The target is the phosphocarrier protein HPr from Anaerolineaceae.

Target sequence: MKELNIYLNNQSGLHARPAKNFVNFVKEYSSDIAVLHGGKKANGKSLISILTLGVESGSTIKIEITGEDEEAAFSSLKESIEKGLLGE

Starting nanobody, numbered sequentially along the chain: QVQLQESGGGSVQAGGSLRLSCVASGSTFNIETMDWYRQAPGKQRELVAGIDIGGSTRYGDFVKGRFTISRDNAKNTVYLQMDSLKPEDTAVYYCAALKRVSPGIGFIYWGHGTQVTVSS

This is the structural model for those sequences.
């Protein structure tokens, strides 16, 4: 399992376009993607699950990545976030 | 990647002092803050002290002037000077670093923790 801890001080937290972009990015990997916030756990490949999580700006989230391609998914996600995947 | 290595933990009698260190290595540019947290058994992890790149400090309410955070930017190291230690300070102490990676977005890195034990 790989994990990434993220502080979000963007415009929308994990709603709207950041949420859509995140889901579309991780759906391409076979690994299970979980997003944890406030003691709740969401399926990272489900837009509805992510939106229900209610992640606002100023929040910290943890992303857990588990599967055969977890190293590639972790590295690619980290790089995409560095390039603005979660911006706006 | 940022790696954080804590040191300086140990056992001490009440009223004693310890000095913790945390060294950041790897891709350390854009680290905005470095913090110390602690976690006692059965309790939530709580902020002890933090310091930003500009040198501004903040402390948890329970510190009450007993601890001092400082940093050496040349060494990518933060220190926690802990004086007047109490048994209630017994916990695992963790270093954390917030690295800015894009506008409004940061990654949080954690150390493995160092045990502090204060005997009466």
């Amino acid at each position: 399992m790989k994990e990434l801890n993220i502080y979000l001080n963007n415009q929308s937290g994990l709603h709207a376009r950041p949420a859509k972009n995140f889901v579309n990015f991780v759906k391409e990997y076979s690994s299970d993607i979980a997003v944890l916030h406030g003691g709740k756990k969401a399926n990272g490949k489900s837009l509805i699950s992510i939106l229900t999580l209610g992640v606002e700006s100023g929040s910290t989230i943890k992303i857990e990545i588990t599967g055969e391609d977890e190293e590639a998914a972790f590295s690619s996600l980290k790089e995409s976030i560095e390039k603005g995947l979660l911006g706006e | 990647q940022v790696q954080l290595q804590e040191s300086g933990g140990g056992s001490v009698q009440a009223g004693g002092s310890l000095r913790l260190s945390c060294v950041a290595s790897g891709s350390t540019f854009n680290i905005e803050t470095m913090d110390w947290y602690r976690q006692a058994p059965g309790k939530q992890r709580e902020l002890v002290a933090g310091i930003d790149i500009g040198g501004s400090t903040r402390y948890g309410d329970f510190v009450k002037g007993r601890f001092t955070i400082s940093r050496d930017n040349a060494k990518n190291t933060v220190y926690l000077q802990m004086d007047s230690l109490k048994p209630e300070d017994t916990a695992v102490y963790y270093c954390a670093a917030l690295k800015r990676v894009s506008p409004g977005i940061g990654f949080i890195y954690w150390g493995h923790g160092t045990q502090v034990t204060v005997s009466s």

All structures and binding effects here are computed, and none has been checked by experiment.

## Step 1

In the binder's CDR3 loop, L98 rests against target Y7, and G104 forms backbone hydrogen bonds with target N9 and N10. What do L98S and G104L do?

Result: They are predicted to destabilize the complex greatly, and no reliable binding arrangement emerges. Serine offers less hydrophobic surface, while leucine may restrict a backbone that needs glycine's freedom.

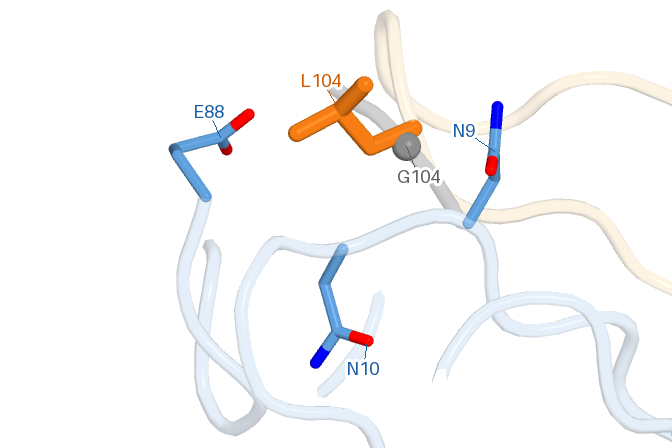
G104L near target N9, N10 and E88, with the old side chain gray, the new one orange and target residues blue. Dashes in these pictures mark polar contacts in a single prediction; the text counts only contacts that most of the models share.

## Step 2

Binder G106 pairs with the backbone of target Y7, while F107 lies against target L4, I6, K78, I81 and E82. How do G106S and F107Y fare?

Result: The pair is predicted to stabilize the complex and becomes the baseline. S106 keeps the backbone bond. Y107 loses I6 and I81 but hydrogen-bonds to E82 and the K78 backbone. Its hydroxyl plausibly suits this partly polar helix face, though serine may also contribute.

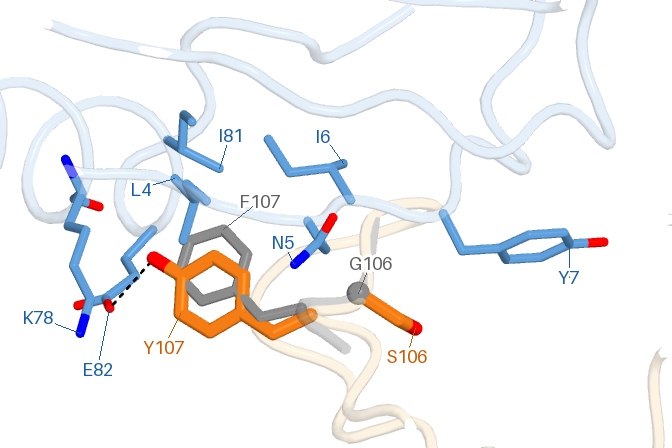
F107Y and G106S with target L4, Y7, K78 and E82.

## Step 3

Binder S106 bonds to target Y7, and Y107 touches target L4, K78 and E82. What follows from S106T and Y107G?

Result: A large destabilization is predicted, with no dependable placement of the binder. Removing the ring probably sacrifices both packing and hydrogen bonding.

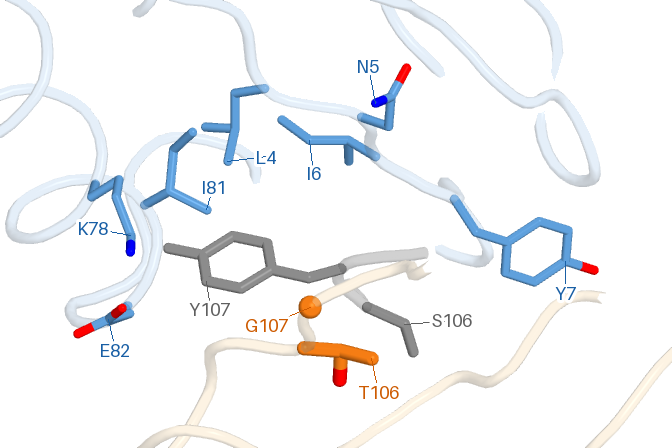
Y107G and S106T overlaid on the earlier pose, near target L4, Y7 and E82.

## Step 4

Binder G104 bonds to target N9 and N10. I108 pairs with the target N5 backbone and contacts N5, I6 and T60. What about G104N with I108F?

Result: These are predicted to destabilize the complex sharply. N104 reaches target E88 but loses the N10 bond, F108 retains only N5, and binder S102 loses its bond to target I81. The larger side chains may displace the loop.

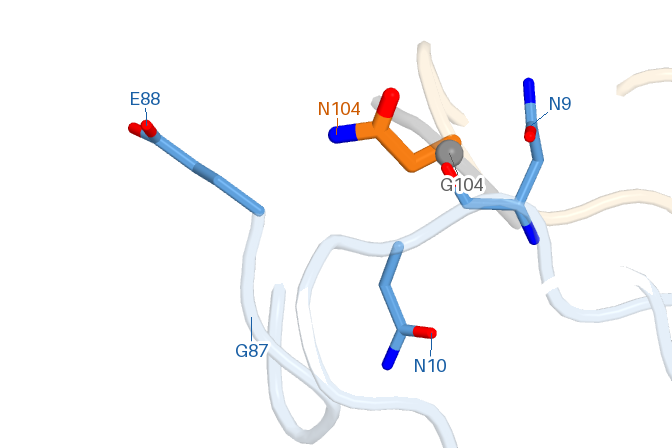
G104N beside target N9, N10 and E88.

## Step 5

Binder I53, in CDR2, has no lasting target contact, while V101 in CDR3 touches target E82. What is the effect of I53R and V101M?

Result: The complex is predicted to be more stable, making this the baseline. M101 spans target I6, K78, I81 and E82, although binder Y107 loses its K78 hydrogen bond. R53 makes no lasting contact, so methionine's flexible hydrophobic reach is the likelier explanation.

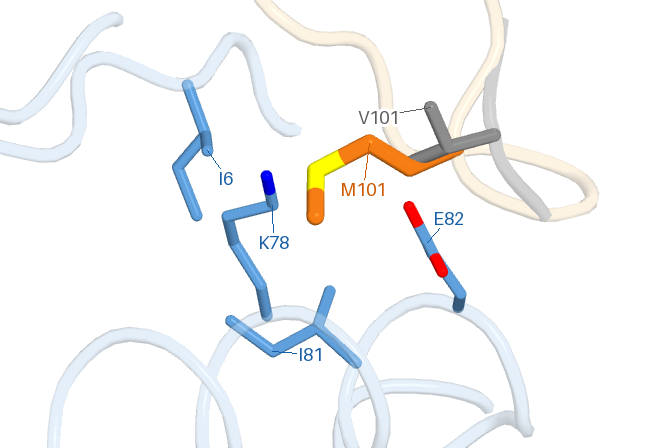
V101M among target I6, K78, I81 and E82.

## Step 6

Binder R58 in CDR2 grazes target Y7, and S102 bonds to the target I81 backbone and touches E82. G104 bonds to target N9 and N10, and Y107 to E82. How do R58K, S102N, G104L and Y107H compare?

Result: Together they are predicted to destabilize the complex. N102 and L104 reach target G87 and E88, but K58 has no steady partner, the N10 bond disappears, and H107 keeps only L4. The added contacts apparently cannot offset the losses.

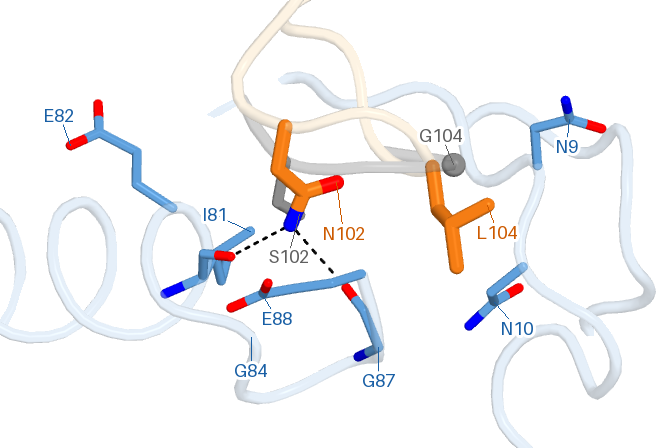
G104L and S102N near target N9, N10, I81, G87 and E88.

## Step 7

Binder M101 touches the target helix, G104 bonds to target N9 and N10, I105 contacts target I6, L8, N10, I81 and L86, and I108 pairs with target N5. What happens with M101I, G104P, I105G and I108V?

Result: The prediction is severe destabilization, without a credible docked structure. Proline lacks a backbone NH and glycine removes a hydrophobic side chain, so several causes are possible.

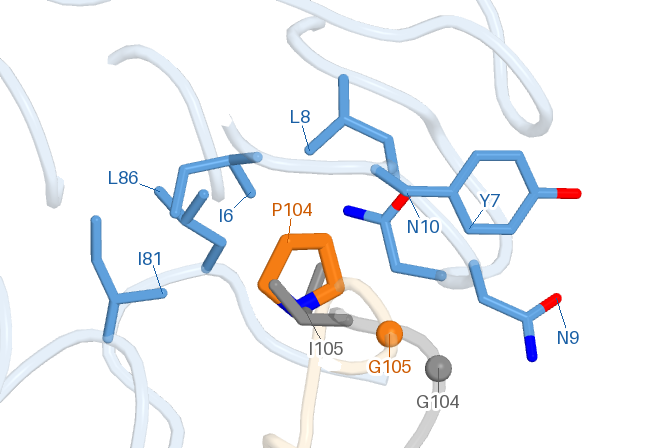
I105G and G104P near target L8, N9, N10 and I81.

## Step 8

Binder G104 bonds to target N9 and N10, and Y107 to target E82. Where do G104M and Y107F lead?

Result: They are predicted to destabilize the complex strongly, leaving the binder's position uncertain. Phenylalanine lacks the hydroxyl, but the starting design docks with it, which casts suspicion on M104.

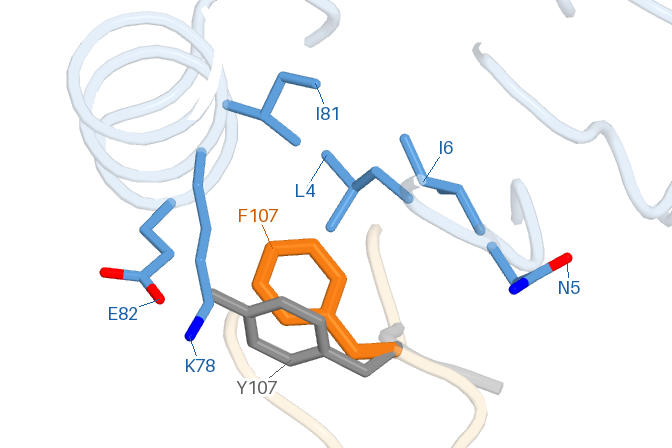
Y107F with target L4, K78 and E82.

## Step 9

Binder L98 touches target Y7, and I105 sits among target I6, L8, N10, I81 and L86. What do L98F and I105M change?

Result: Predicted stability falls steeply. F98 still meets Y7, but M105 loses I6 and I81, and binder S102 loses its I81 bond. An unbranched side chain may fit this hydrophobic patch less well.

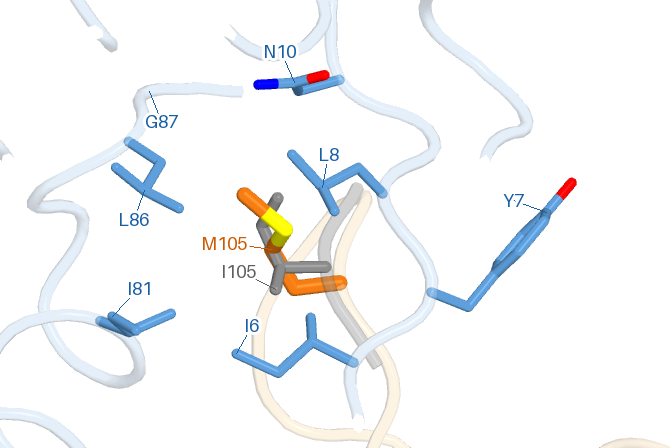
I105M near target I6, L8, I81 and L86.

## Step 10

Binder L98 leans on target Y7, while Y107 contacts target L4, K78 and E82. How does the design respond to L98P and Y107L?

Result: Major destabilization is predicted. P98 leaves Y7, and L107 touches only L4 and I6, unable to hydrogen-bond to E82. Binder G104 also loses its bond to target N10, suggesting a wider loop shift.

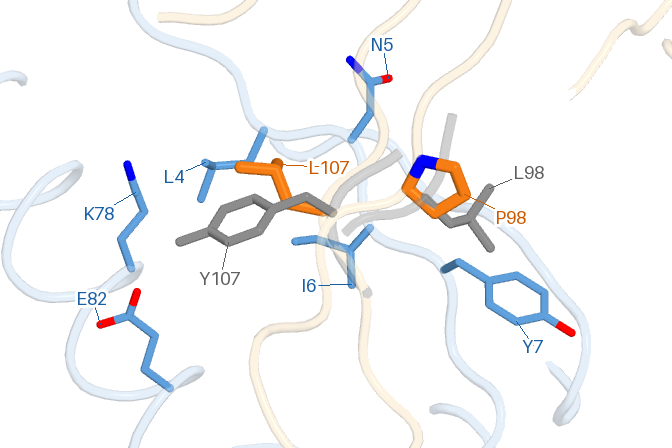
Y107L and L98P near target L4, I6, Y7 and E82.

## Step 11

Binder S102 bonds to the target I81 backbone beside E82, and G104 to target N9 and N10. What comes of S102D and G104K?

Result: The pair is predicted to destabilize the complex substantially. Both the I81 and N10 bonds vanish. Aspartate cannot replace serine as a hydrogen-bond donor, and E82 may repel its negative charge.

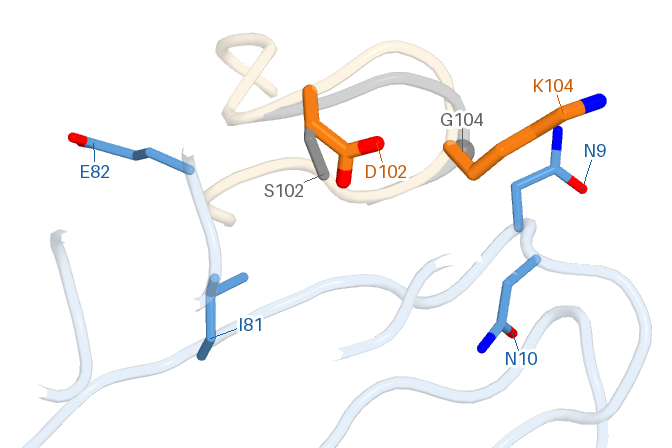
G104K and S102D with target N9, N10, I81 and E82.

## Step 12

Binder L98 contacts target Y7, and G104 pairs with target N9 and N10. What is expected of L98I and G104V?

Result: The complex is predicted to be far less stable, and no trustworthy pose is found. Both new side chains branch close to the backbone, which may be especially awkward in place of glycine.

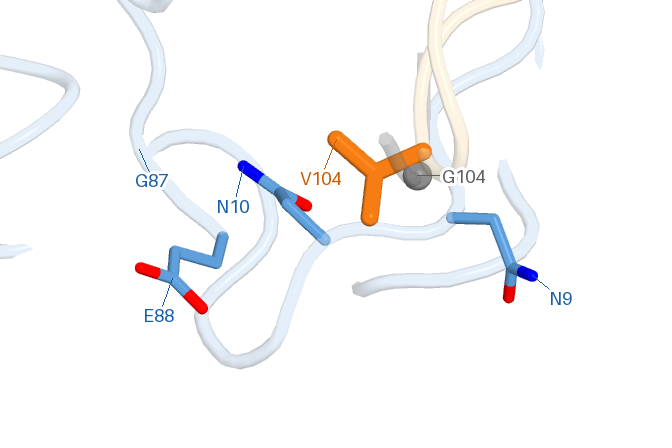
G104V beside target N9 and N10.

## Step 13

Binder M101 and I105 both touch target I6 and I81, while S106 and I108 pair with target Y7 and N5. How do M101R, I105Y, S106T and I108S perform?

Result: They are predicted to destabilize the complex heavily, with docking unresolved. Putting charged or polar groups at three hydrophobic positions is a plausible cause.

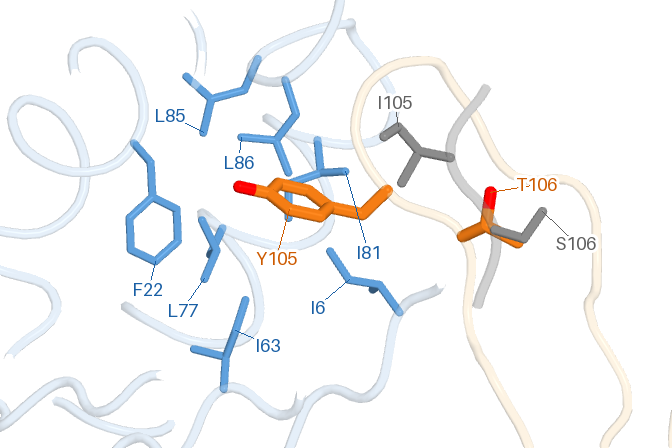
I105Y and S106T overlaid on the earlier pose, near target I6, F22, I81 and L86.

## Step 14

Binder G104 bonds to target N9 and N10, and Y107 to target E82. What do G104R and Y107M bring?

Result: Destabilization is predicted. R104 reaches target E88 and M107 contacts target L4 and K78, but the N10 and E82 bonds are lost, as is binder S102's bond to target I81. Attraction between arginine and glutamate may partly compensate.

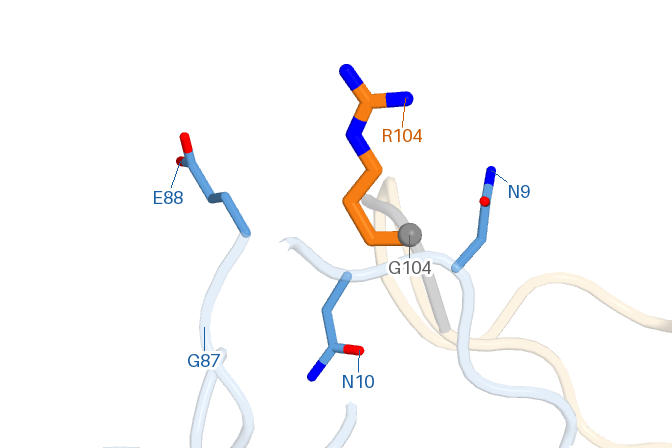
G104R near target N9, N10 and E88.

## Step 15

Binder R58 brushes target Y7, and Y107 engages target L4, K78 and E82. What is the outcome of R58T and Y107P?

Result: A large loss of stability is predicted, with no convincing bound arrangement. Proline removes the aromatic ring and may distort the backbone between two residues that pair with the target strand.

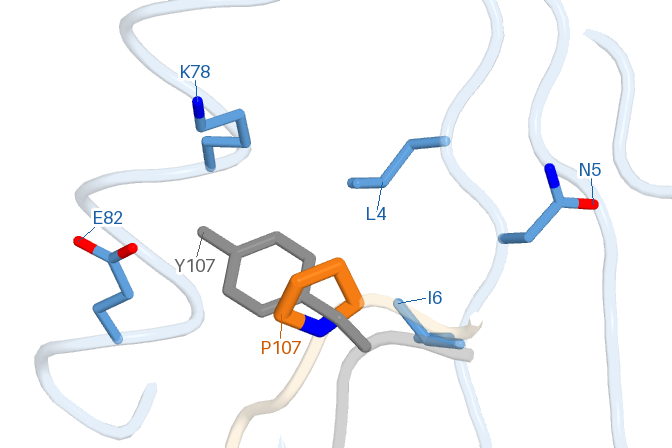
Y107P overlaid on the earlier pose, near target L4, K78 and E82.

## Step 16

Binder E32 and T33, in CDR1, lack steady target contacts. I105 touches target I6, L8, N10, I81 and L86, and I108 touches target N5 and I6. What happens with E32Y, T33S, I105V and I108L?

Result: The set is predicted to stabilize the complex and becomes the baseline. V105 keeps I6, L8 and I81, while L108 retains the N5 backbone bond and adds target T60, as does binder framework residue Y37. Y32 and S33 make no steady contact. The loop may sit more snugly, but no single substitution can be credited.

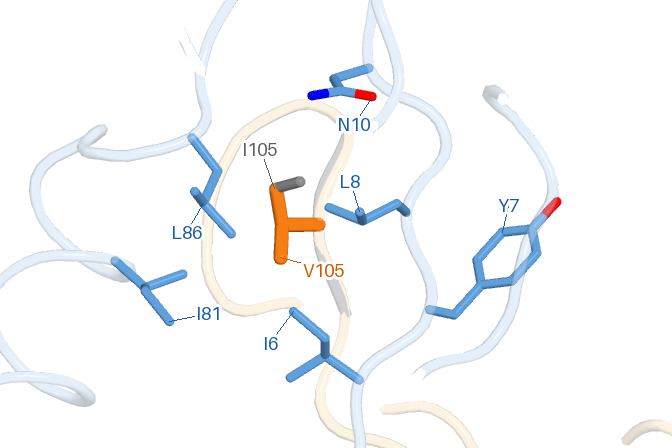
I105V with target I6, L8 and I81.

## Step 17

Binder S102 bonds to target I81, G104 to N9 and N10, S106 to Y7, and Y107 to E82. How do S102T, G104Q, S106G and Y107F fare?

Result: They are predicted to destabilize the complex greatly. Q104 and G106 preserve their backbone bonds, and F107 contacts target I6, K78, I81 and E82. However, T102 disengages, the E82 bond goes, and binder Y37 and Q44 lose target T60 and G38. Backbone pairing alone seems insufficient.

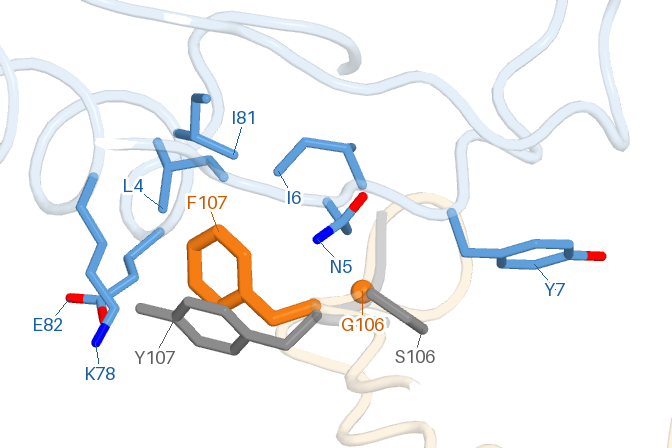
Y107F and S106G near target Y7, K78, I81 and E82.

## Step 18

Binder S102 bonds to target I81, and L108 lies against target N5, I6 and T60. What do S102R and L108R do?

Result: Strong destabilization is predicted, and the binder finds no well-defined position. Long, charged arginines probably fit poorly in place of a small donor and a hydrophobic side chain.

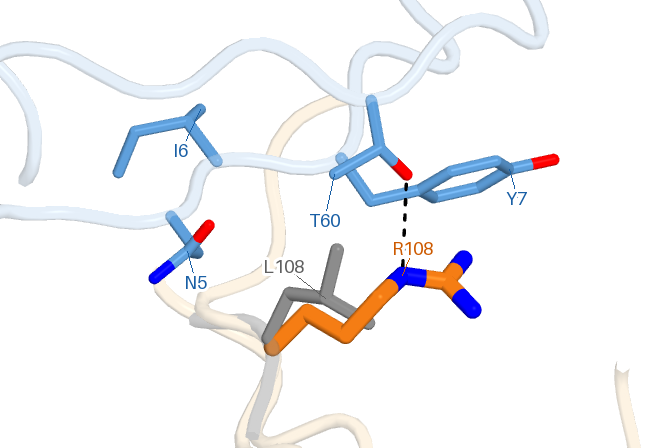
L108R near target N5, I6 and T60.

## What the predictions favor

The best design comes from step 16 and is predicted to form a far more stable complex than the start. It carries E32Y, T33S, I53R, V101M, I105V, G106S, F107Y and I108L.

Final sequence: QVQLQESGGGSVQAGGSLRLSCVASGSTFNIYSMDWYRQAPGKQRELVAGIDRGGSTRYGDFVKGRFTISRDNAKNTVYLQMDSLKPEDTAVYYCAALKRMSPGVSYLYWGHGTQVTVSS

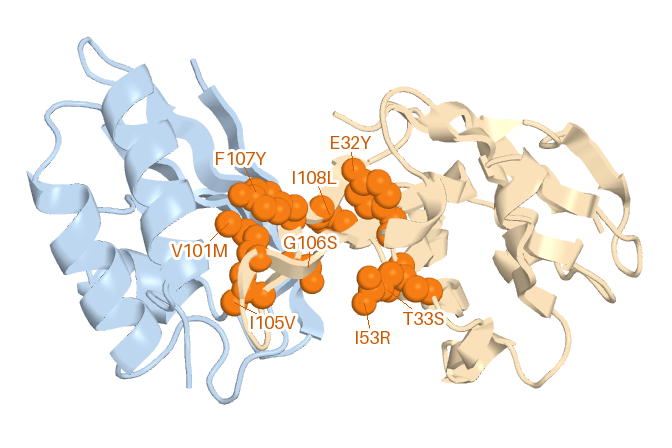
The final complex, with the target pale blue, the binder pale orange and changed side chains as orange spheres.

The predictions favor a CDR3 that runs along the target's strand and adjoining loop, with binder G104, S106 and L108 making backbone bonds to target N9 and N10, Y7, and N5, respectively. Aliphatic side chains support it: L98 on target Y7, compact V105 on I6, L8 and I81, and L108 on N5, I6 and T60. Binder framework residues Y37 and W110 also meet T60.

Against the target helix, the models prefer flexible M101 across K78, I81 and E82, small S102 bonding to the I81 backbone, and Y107 combining packing with a hydrogen bond to E82.

They disfavor replacing binder G104, L98, S102 or Y107, and putting proline or charged residues along this stretch. Because substitutions always come in groups, these preferences remain inferences.